The target is a TlpA family protein disulfide reductase from Bacteroidota.

Target sequence: MSVGNWKTLAAVVLLSLTIIGYWYYRQPRFAAGDRLPDFPITLTEGRTARFSEWTGKYVLIHFWGSWCGPCRAENRELSRIYAEFRERNFDIISVGIEQTRYAWEQACQTDGLVWPHHVLELQRFEGPLAERFHVRAIPTTFLVNPEGVIMGVNLPPAQIERMLREAFKGT

Starting antibody Fv, numbered sequentially along each chain: VH: QVQLQQSGPDVVRPGVSVKISCKGSGYTFTKYSTHWVKQSHAKSLEWIGVIIPHNGETKYNQKFKGKAAITVDKSSSTAYLELARLTSEDSAIYYCASRSIYDSVMYWGQGTSVTVSS VL: DIVLTQSPATLSVTPGDSVSLSCRASQTIYDSLHWYQQKSHESPRLLIKYISILESGIPSRFSGSGSGTDFTLSINSVETEDFGMYFCQQDNAFRLTFGAGTKLELK

Predicted complex (target, then binder):
């Protein structure tokens, strides 16, 4: 193998490793079928909860921001879904990706986010939960079953609703 | 409107306990946290602690652990602050204040004066 | 704990003067900084929330500014009813802290 062929092979290997590294960086931390570990959740009310407190419930983990138009449209559908299933073993944990608390408060009121469990991360996508879930874009949602296993990622609200109705059939 | 009505002033001897009440109206009591704040004559406002609306859990300033106990009676929409083993350093005005999950600002009671005299 | 440092401790002025009160946080508190007025024998009264948002019923001569760690309450043309104590308060952390206050008094 000539010196030119060796340099070409080395360049291809380096490029391939760069592409593989970039692909790995972009991947979400969790996918459908994964079991979520227990982790701390610092709620806006000042309490630090453990995710294991939601064992036995269907949970929607909901990353959004007041500045995100598609998030705002989705929120109204999620508010309707919450109203339908609030009497069942279903909860929403919302993580606001924000720059100010005021913008978050106004959006919560406007969009009807009446459920009790909210996290506010004012470090853009560098807050604890955004980093743990490797959330790089919003809206991002994780529907989790009572055993802590992800049923779906970024499911449309209509599909979330359909899956919850199927899960609670006969209850 | 949110309104907080506190119990009247207390003058007590050192070593006893006092219990201050704070009755809320104009809001859904269980959706608002209730904070307690101490203001001594020579000092700024000091946060004592909070009772959290969802589970009744309390959180305290470390300075007041063992001194203060915060409780609530949901049926009467009333929060309580109990101060134990009072000394002259506990003489102050004590405020309750409420805030909702969506509003970082607080709605204050009128204050309760506690005087510990020998 | 997040420490709020207010300066000056006392500000002596004549009605009609314009004044500025300073509050500095020991770390970033984003927009979670609020200003209260307290007159003798009264509970604290909210003036300004989230750095610069005037509470309903508060005169427009009050304004707030700042970001991150450095915040200012301004009173344009002080009136006699403005004398009293002024506190900044933060709630960015899971616990509240208050500044020691600035006393605004007649010269």
């Amino acid at each position: 193998m000539s010196v030119g062929n060796w340099k070409t092979l080395a360049a291809v290997v380096l490029l391939s490793l760069t592409i593989i590294g970039y692909w790995y960086y972009r991947q979400p931390r969790f996918a459908a079928g994964d079991r979520l570990p227990d982790f701390p959740i610092t709620l806006t009310e000042g309490r630090t909860a453990r995710f294991s407190e939601w064992t036995g419930k269907y949970v929607l983990i909901h990353f959004w921001g007041s500045w995100c138009g598609p998030c705002r449209a989705e929120n109204r559908e999620l508010s309707r879904i919450y109203a339908e299933f609030r009497e069942r073993n279903f909860d929403i944990i919302s993580v606001g990706i924000e720059q100010t608390r005021y913008a978050w408060e106004q959006a919560c009121q406007t969009d009807g986010l009446v459920w009790p469990h909210h996290v506010l991360e004012l470090q853009r996508f560098e807050g604890p939960l955004a980093e743990r879930f490797h959330v790089r874009a919003i809206p991002t949602t994780f529907l989790v079953n009572p055993e802590g296993v992800i049923m779906g990622v970024n499911l449309p609200p209509a599909q979330i609703e359909r899956m919850l109705r199927e899960a609670f059939k006969g209850t | 409107q949110v309104q907080l009505q506190q119990s009247g002033p207390d003058v007590v001897r050192p070593g006893v306990s006092v219990k201050i009440s704070c009755k809320g109206s104009g809001y859904t009591f269980t959706k608002y946290s209730t904070h307690w704040v101490k203001q001594s004559h020579a000092k700024s406002l000091e946060w004592i602690g909070v009772i959290i609306p969802h589970n009744g859990e309390t959180k305290y300033n470390q300075k007041f652990k063992g001194k203060a106990a915060i409780t609530v009676d949901k049926s009467s929409s009333t929060a309580y602050l109990e101060l134990a083993r009072l000394t002259s350093e506990d003489s102050a005005i004590y405020y309750c204040a409420s805030r909702s999950i969506y509003d970082s600002v607080m709605y204050w009671g009128q204050g309760t004066s506690v005087t510990v005299s020998s | 704990d997040i420490v709020l440092t207010q300066s000056p401790a006392t500000l002596s002025v004549t009605p009609g003067d314009s004044v500025s009160l300073s509050c500095r946080a020991s770390q970033t508190i984003y927009d979670s900084l609020h200003w209260y007025q307290q007159k003798s024998h009264e509970s604290p009264r909210l003036l300004i929330k989230y750095i610069s948002i005037l509470e309903s019923g508060i005169p427009s001569r009050f304004s707030g500014s700042g970001s991150g760690t450095d915040f200012t309450l301004s009173i344009n043309s002080v009136e006699t009813e403005d004398f009293g104590m002024y506190f900044c308060q933060q709630d960015n952390a899971f616990r509240l802290t208050f500044g020691a206050g600035t006393k605004l008094e007649l010269k």

All structures and outcomes here are computed rather than measured, and real binding may differ.

## Mutant 1

What does heavy H54F/light N92F do to the starting design?

Prediction: It ranks lower. Light F92 in CDR-L3 packs against target L122, which asparagine only grazes, while heavy position 54 in CDR-H2 stays peripheral. Elsewhere, the heavy chain loses packing against target R47 and P116 and a hydrogen bond to the target G46 backbone. Neither swap can be blamed alone.

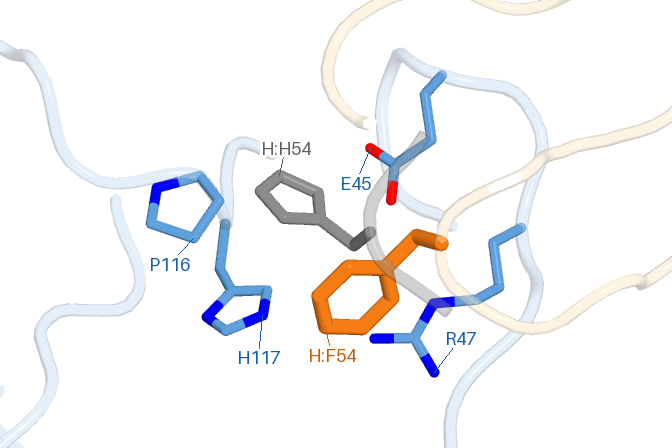
Heavy H54F near target E45, P116 and H117, with the old side chain gray, the new one orange and target residues blue. Throughout, dashed lines are the polar contacts of just the one model drawn; the description keeps to bonds found in a majority of the models.

## Mutant 2

How does light D31L in CDR-L1 fare?

Prediction: It underperforms heavily in silico. Light D31 rests against target T100 and R101 and hydrogen-bonds to the backbone of target R101 and Y102, where a helix begins. Leucine's side chain cannot form such bonds, and the model finds no reliable placement for the mutant.

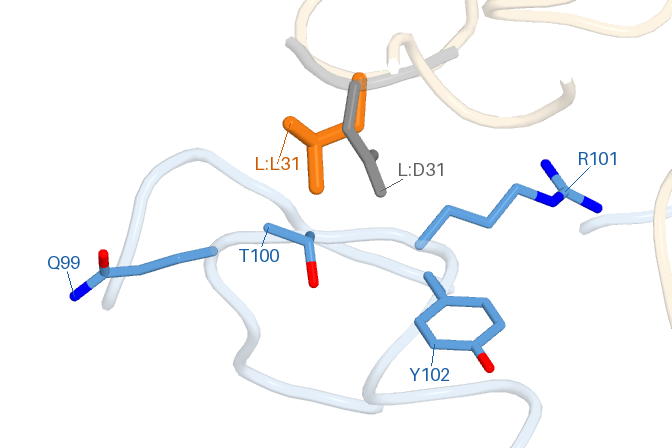
Light D31L, laid onto the incumbent's pose, beside target T100, R101 and Y102.

## Mutant 3

What follows from light Y50L in CDR-L2?

Prediction: A large predicted loss. Light Y50 lies across target R101, Y102 and E105 on that helix and hydrogen-bonds to E105. Leucine lacks both ring and hydroxyl, and the resulting pose is too uncertain to interpret.

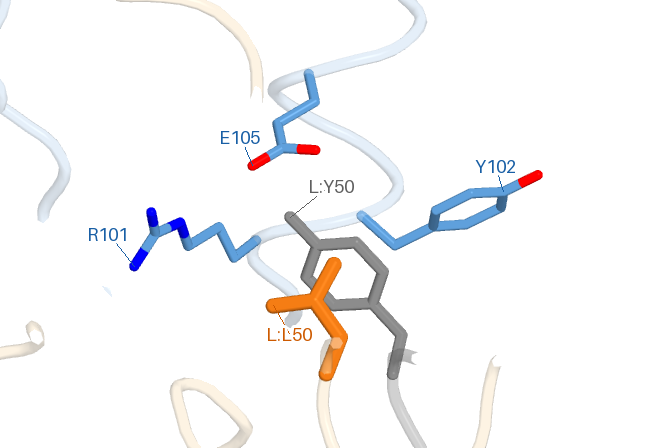
Light Y50L with target R101, Y102 and E105.

## Mutant 4

Does heavy Y102W in CDR-H3 change the ranking?

Prediction: It ranks about level, so the starting design remains the incumbent. Tyrosine touches target C108 and hydrogen-bonds to the target L113 backbone. Tryptophan gives up that bond but spreads over target C108, Q109, L113, V114 and H118, while heavy R99 gains a salt bridge to target E105. The new contacts may simply offset the lost ones.

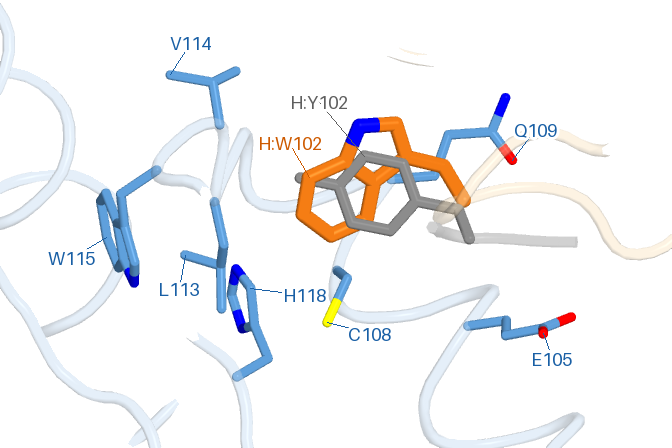
Heavy Y102W among target C108, Q109, L113, V114 and H118.

## Mutant 5

What happens one position along, with heavy D103S?

Prediction: The mutant ranks higher and becomes the incumbent. Aspartate hydrogen-bonds through its backbone to target E105, but also puts a negative charge beside that glutamate. Neutral serine still hydrogen-bonds to target E105, so relief of repulsion is the likely benefit.

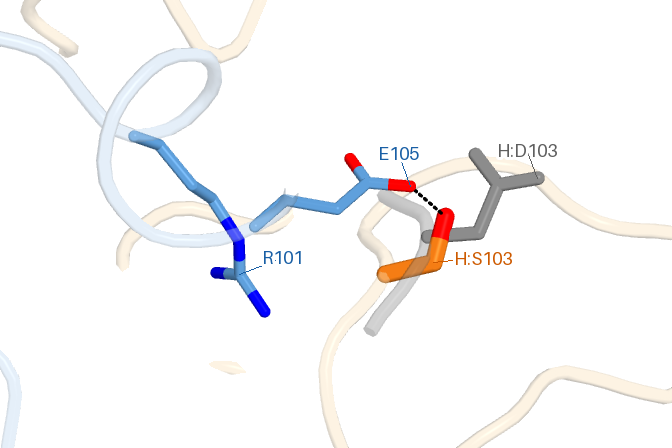
Heavy D103S beside target R101 and E105.

## Mutant 6

How does light D31N compare with this incumbent?

Prediction: It ranks far lower, with no dependable pose. Asparagine is close to aspartate in size and can form hydrogen bonds, but it is uncharged. This suggests that the charge matters, since exposed backbone NH groups at the start of a helix, as at target R101 and Y102, suit a carboxylate.

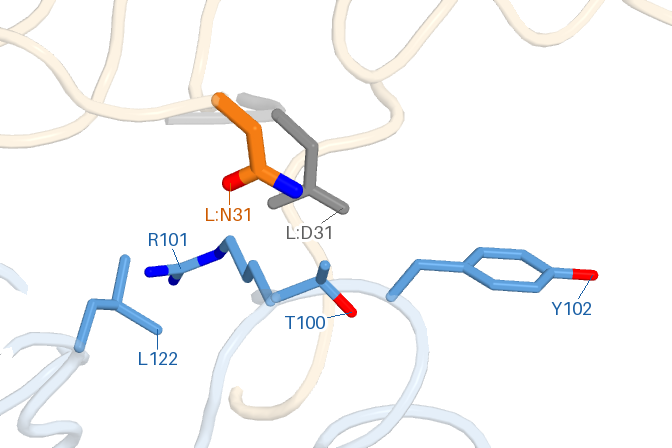
Light D31N with target T100, R101, Y102 and L122.

## Mutant 7

What about trimming that side chain with light D31A?

Prediction: The predicted loss is large. Alanine's methyl group cannot replace aspartate's hydrogen bonds to the target backbone, and the antibody's placement becomes uncertain.

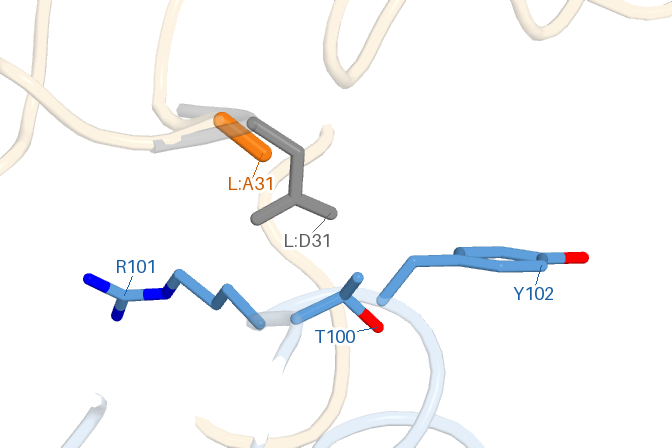
Light D31A, laid onto the incumbent's pose, near target T100, R101 and Y102.

## Mutant 8

What does heavy H54R do in CDR-H2?

Prediction: It outperforms the incumbent in silico and is carried forward with heavy D103S. Histidine only brushes target P116 and H117, whereas arginine packs against P116 and forms a salt bridge with target E45. Its reach and positive charge appear to suit this loop glutamate, although the salt bridge between heavy E57 and target R47 disappears.

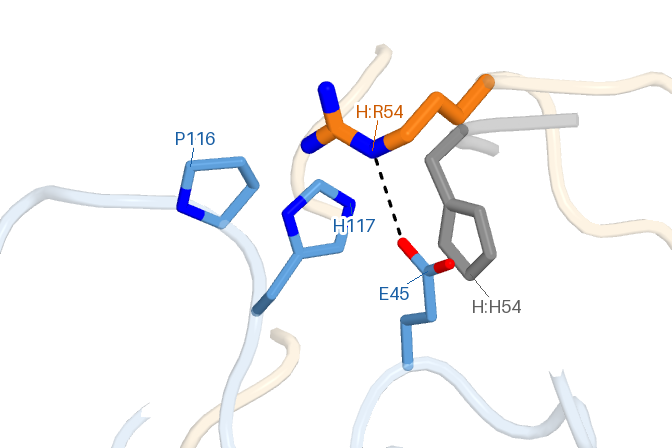
Heavy H54R near target E45, P116 and H117, with the old binder laid onto the new pose.

## Mutant 9

Where does light Y50S rank?

Prediction: Far lower than the incumbent. Serine still touches target Y102, but loses tyrosine's packing against target R101 and E105 and its hydrogen bond to E105. A hydroxyl on so short a side chain seems unable to stand in for tyrosine's.

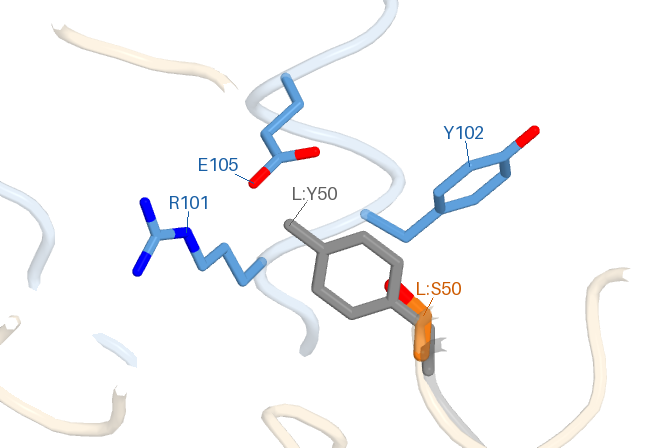
Light Y50S beside target R101, Y102 and E105.

## Mutant 10

How does a flexible side chain fare there, in light Y50M?

Prediction: It brings a large predicted loss. Methionine reaches target R101, Y102 and E105, as tyrosine does, but makes no hydrogen bond to E105. Heavy chain contacts with target G46 also drop away. Touching the same residues apparently does not replace the ring, its hydroxyl or both.

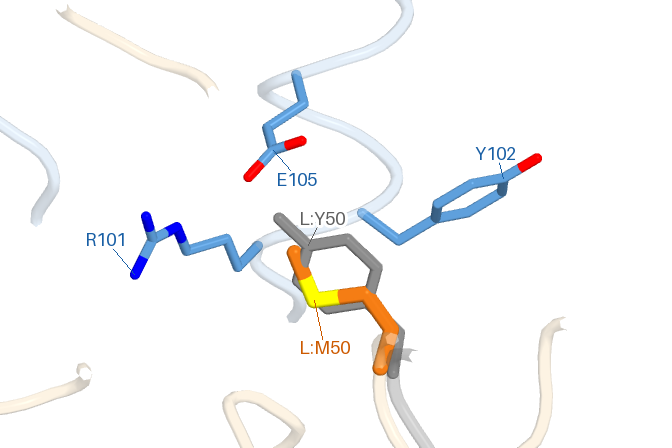
Light Y50M against target R101, Y102 and E105.

## Mutant 11

What does light Y50L do now that heavy H54R/D103S is present?

Prediction: It underperforms the incumbent in silico. Leucine lies against target R101 and Y102 but loses both the packing and the hydrogen bond at target E105. Heavy S104 picks up hydrogen bonds to that glutamate, seemingly without making up the difference.

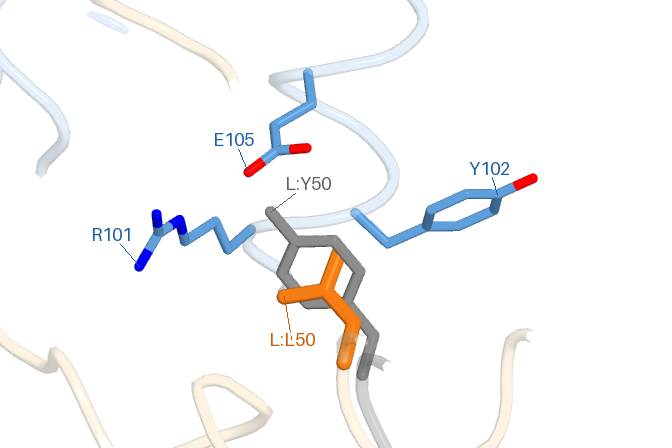
Light Y50L near target R101, Y102 and E105.

## Mutant 12

What comes of the double swap light I53V/F94H?

Prediction: A predicted gain, and both swaps join the incumbent. Light V53 in CDR-L2 keeps isoleucine's contact with target Y102. In CDR-L3, light F94 covers target T42, L43, T44 and G46, while the smaller, more polar histidine retains only G46. These contacts do not explain the gain, and neither swap can take sole credit.

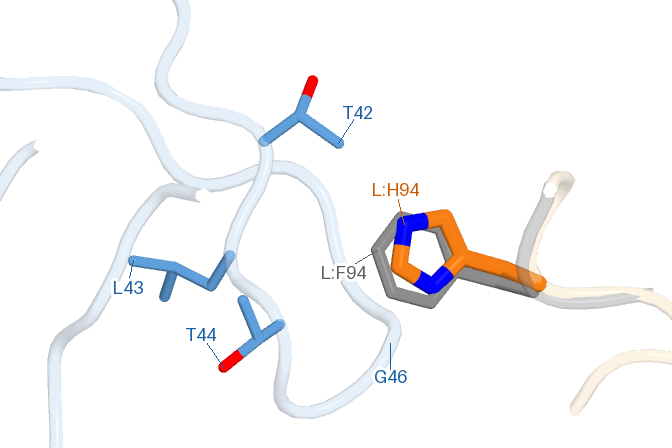
Light F94H beside target T42, L43, T44 and G46.

## Mutant 13

What is the effect of heavy Y102N?

Prediction: The mutant ranks far lower. In the incumbent, heavy Y102 nestles against target W104, C108 and H118, hydrogen-bonds to the target L113 backbone, and bonds through its own backbone to target R101. Asparagine keeps only the contact with target W104. Since tryptophan is tolerated in an earlier background, aromatic bulk probably matters more than the hydroxyl.

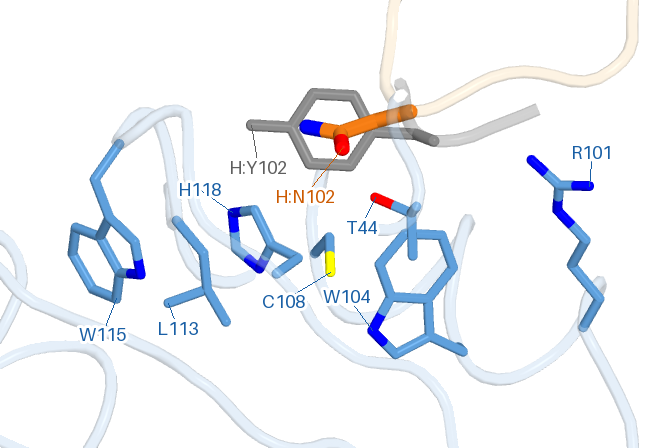
Heavy Y102N among target R101, W104, C108, L113 and H118.

## Mutant 14

How does an aromatic ring fare in light D31F?

Prediction: It underperforms by a wide margin in silico and yields no trustworthy pose. Phenylalanine adds bulk where aspartate meets the target R101 and Y102 backbone, and offers neither its charge nor its hydrogen bonds.

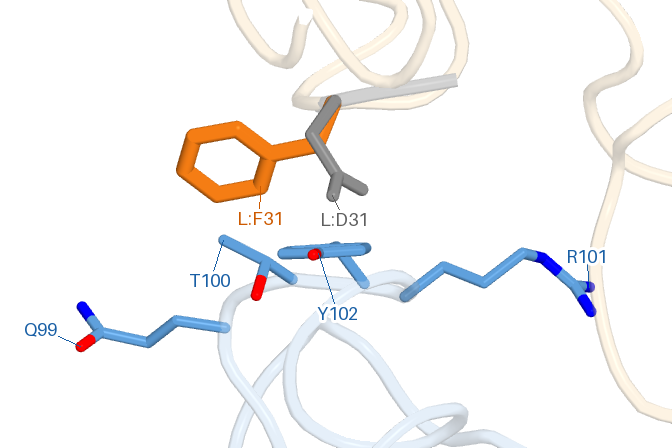
Light D31F, laid onto the incumbent's pose, beside target T100, R101 and Y102.

## Mutant 15

And light D31N, made on the current incumbent?

Prediction: Again a large predicted loss, with the pose unresolved. The swaps gathered since its earlier test apparently leave the design dependent on aspartate's bonds to the start of the target helix.

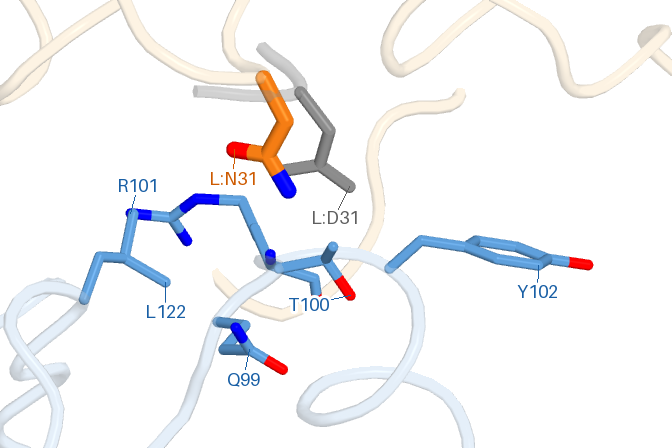
Light D31N, laid onto the incumbent's pose, near target T100, R101 and Y102.

## The final design

The best design carries heavy H54R/D103S and light I53V/F94H. It ranks far higher than the start, and its interface is predicted with confidence.

Final sequence: VH: QVQLQQSGPDVVRPGVSVKISCKGSGYTFTKYSTHWVKQSHAKSLEWIGVIIPRNGETKYNQKFKGKAAITVDKSSSTAYLELARLTSEDSAIYYCASRSIYSSVMYWGQGTSVTVSS VL: DIVLTQSPATLSVTPGDSVSLSCRASQTIYDSLHWYQQKSHESPRLLIKYISVLESGIPSRFSGSGSGTDFTLSINSVETEDFGMYFCQQDNAHRLTFGAGTKLELK

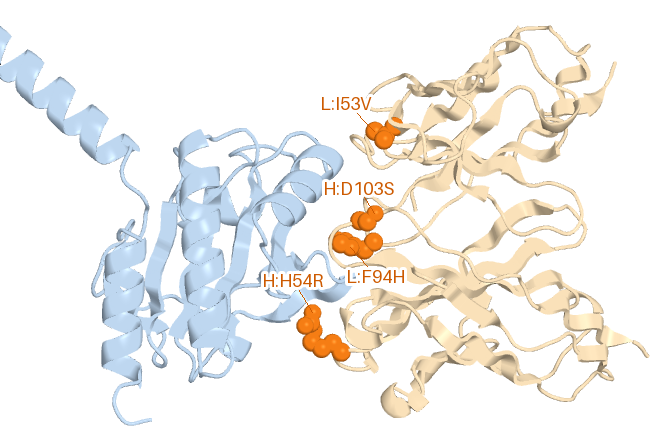
The final complex, with the target pale blue, the binder pale orange and side chains that differ from the start as orange spheres.

## What does this target want from a binder?

Along the target helix, the predictions favor aspartate at light 31 to bond to the backbone of target R101 and Y102, and tyrosine at light 50 to cover those residues and reach target E105. They also favor a large aromatic, tyrosine or tryptophan, at heavy 102 against target C108 and H118.

Matching charges appears to help too, with arginine at heavy 54 facing target E45 and neutral serine at heavy 103 beside target E105. Light V53 and H94 are supported only as a pair.

The predictions argue against uncharged replacements at light 31, even asparagine, against nonaromatic side chains at light 50 or heavy 102, and against keeping an acid at heavy 103.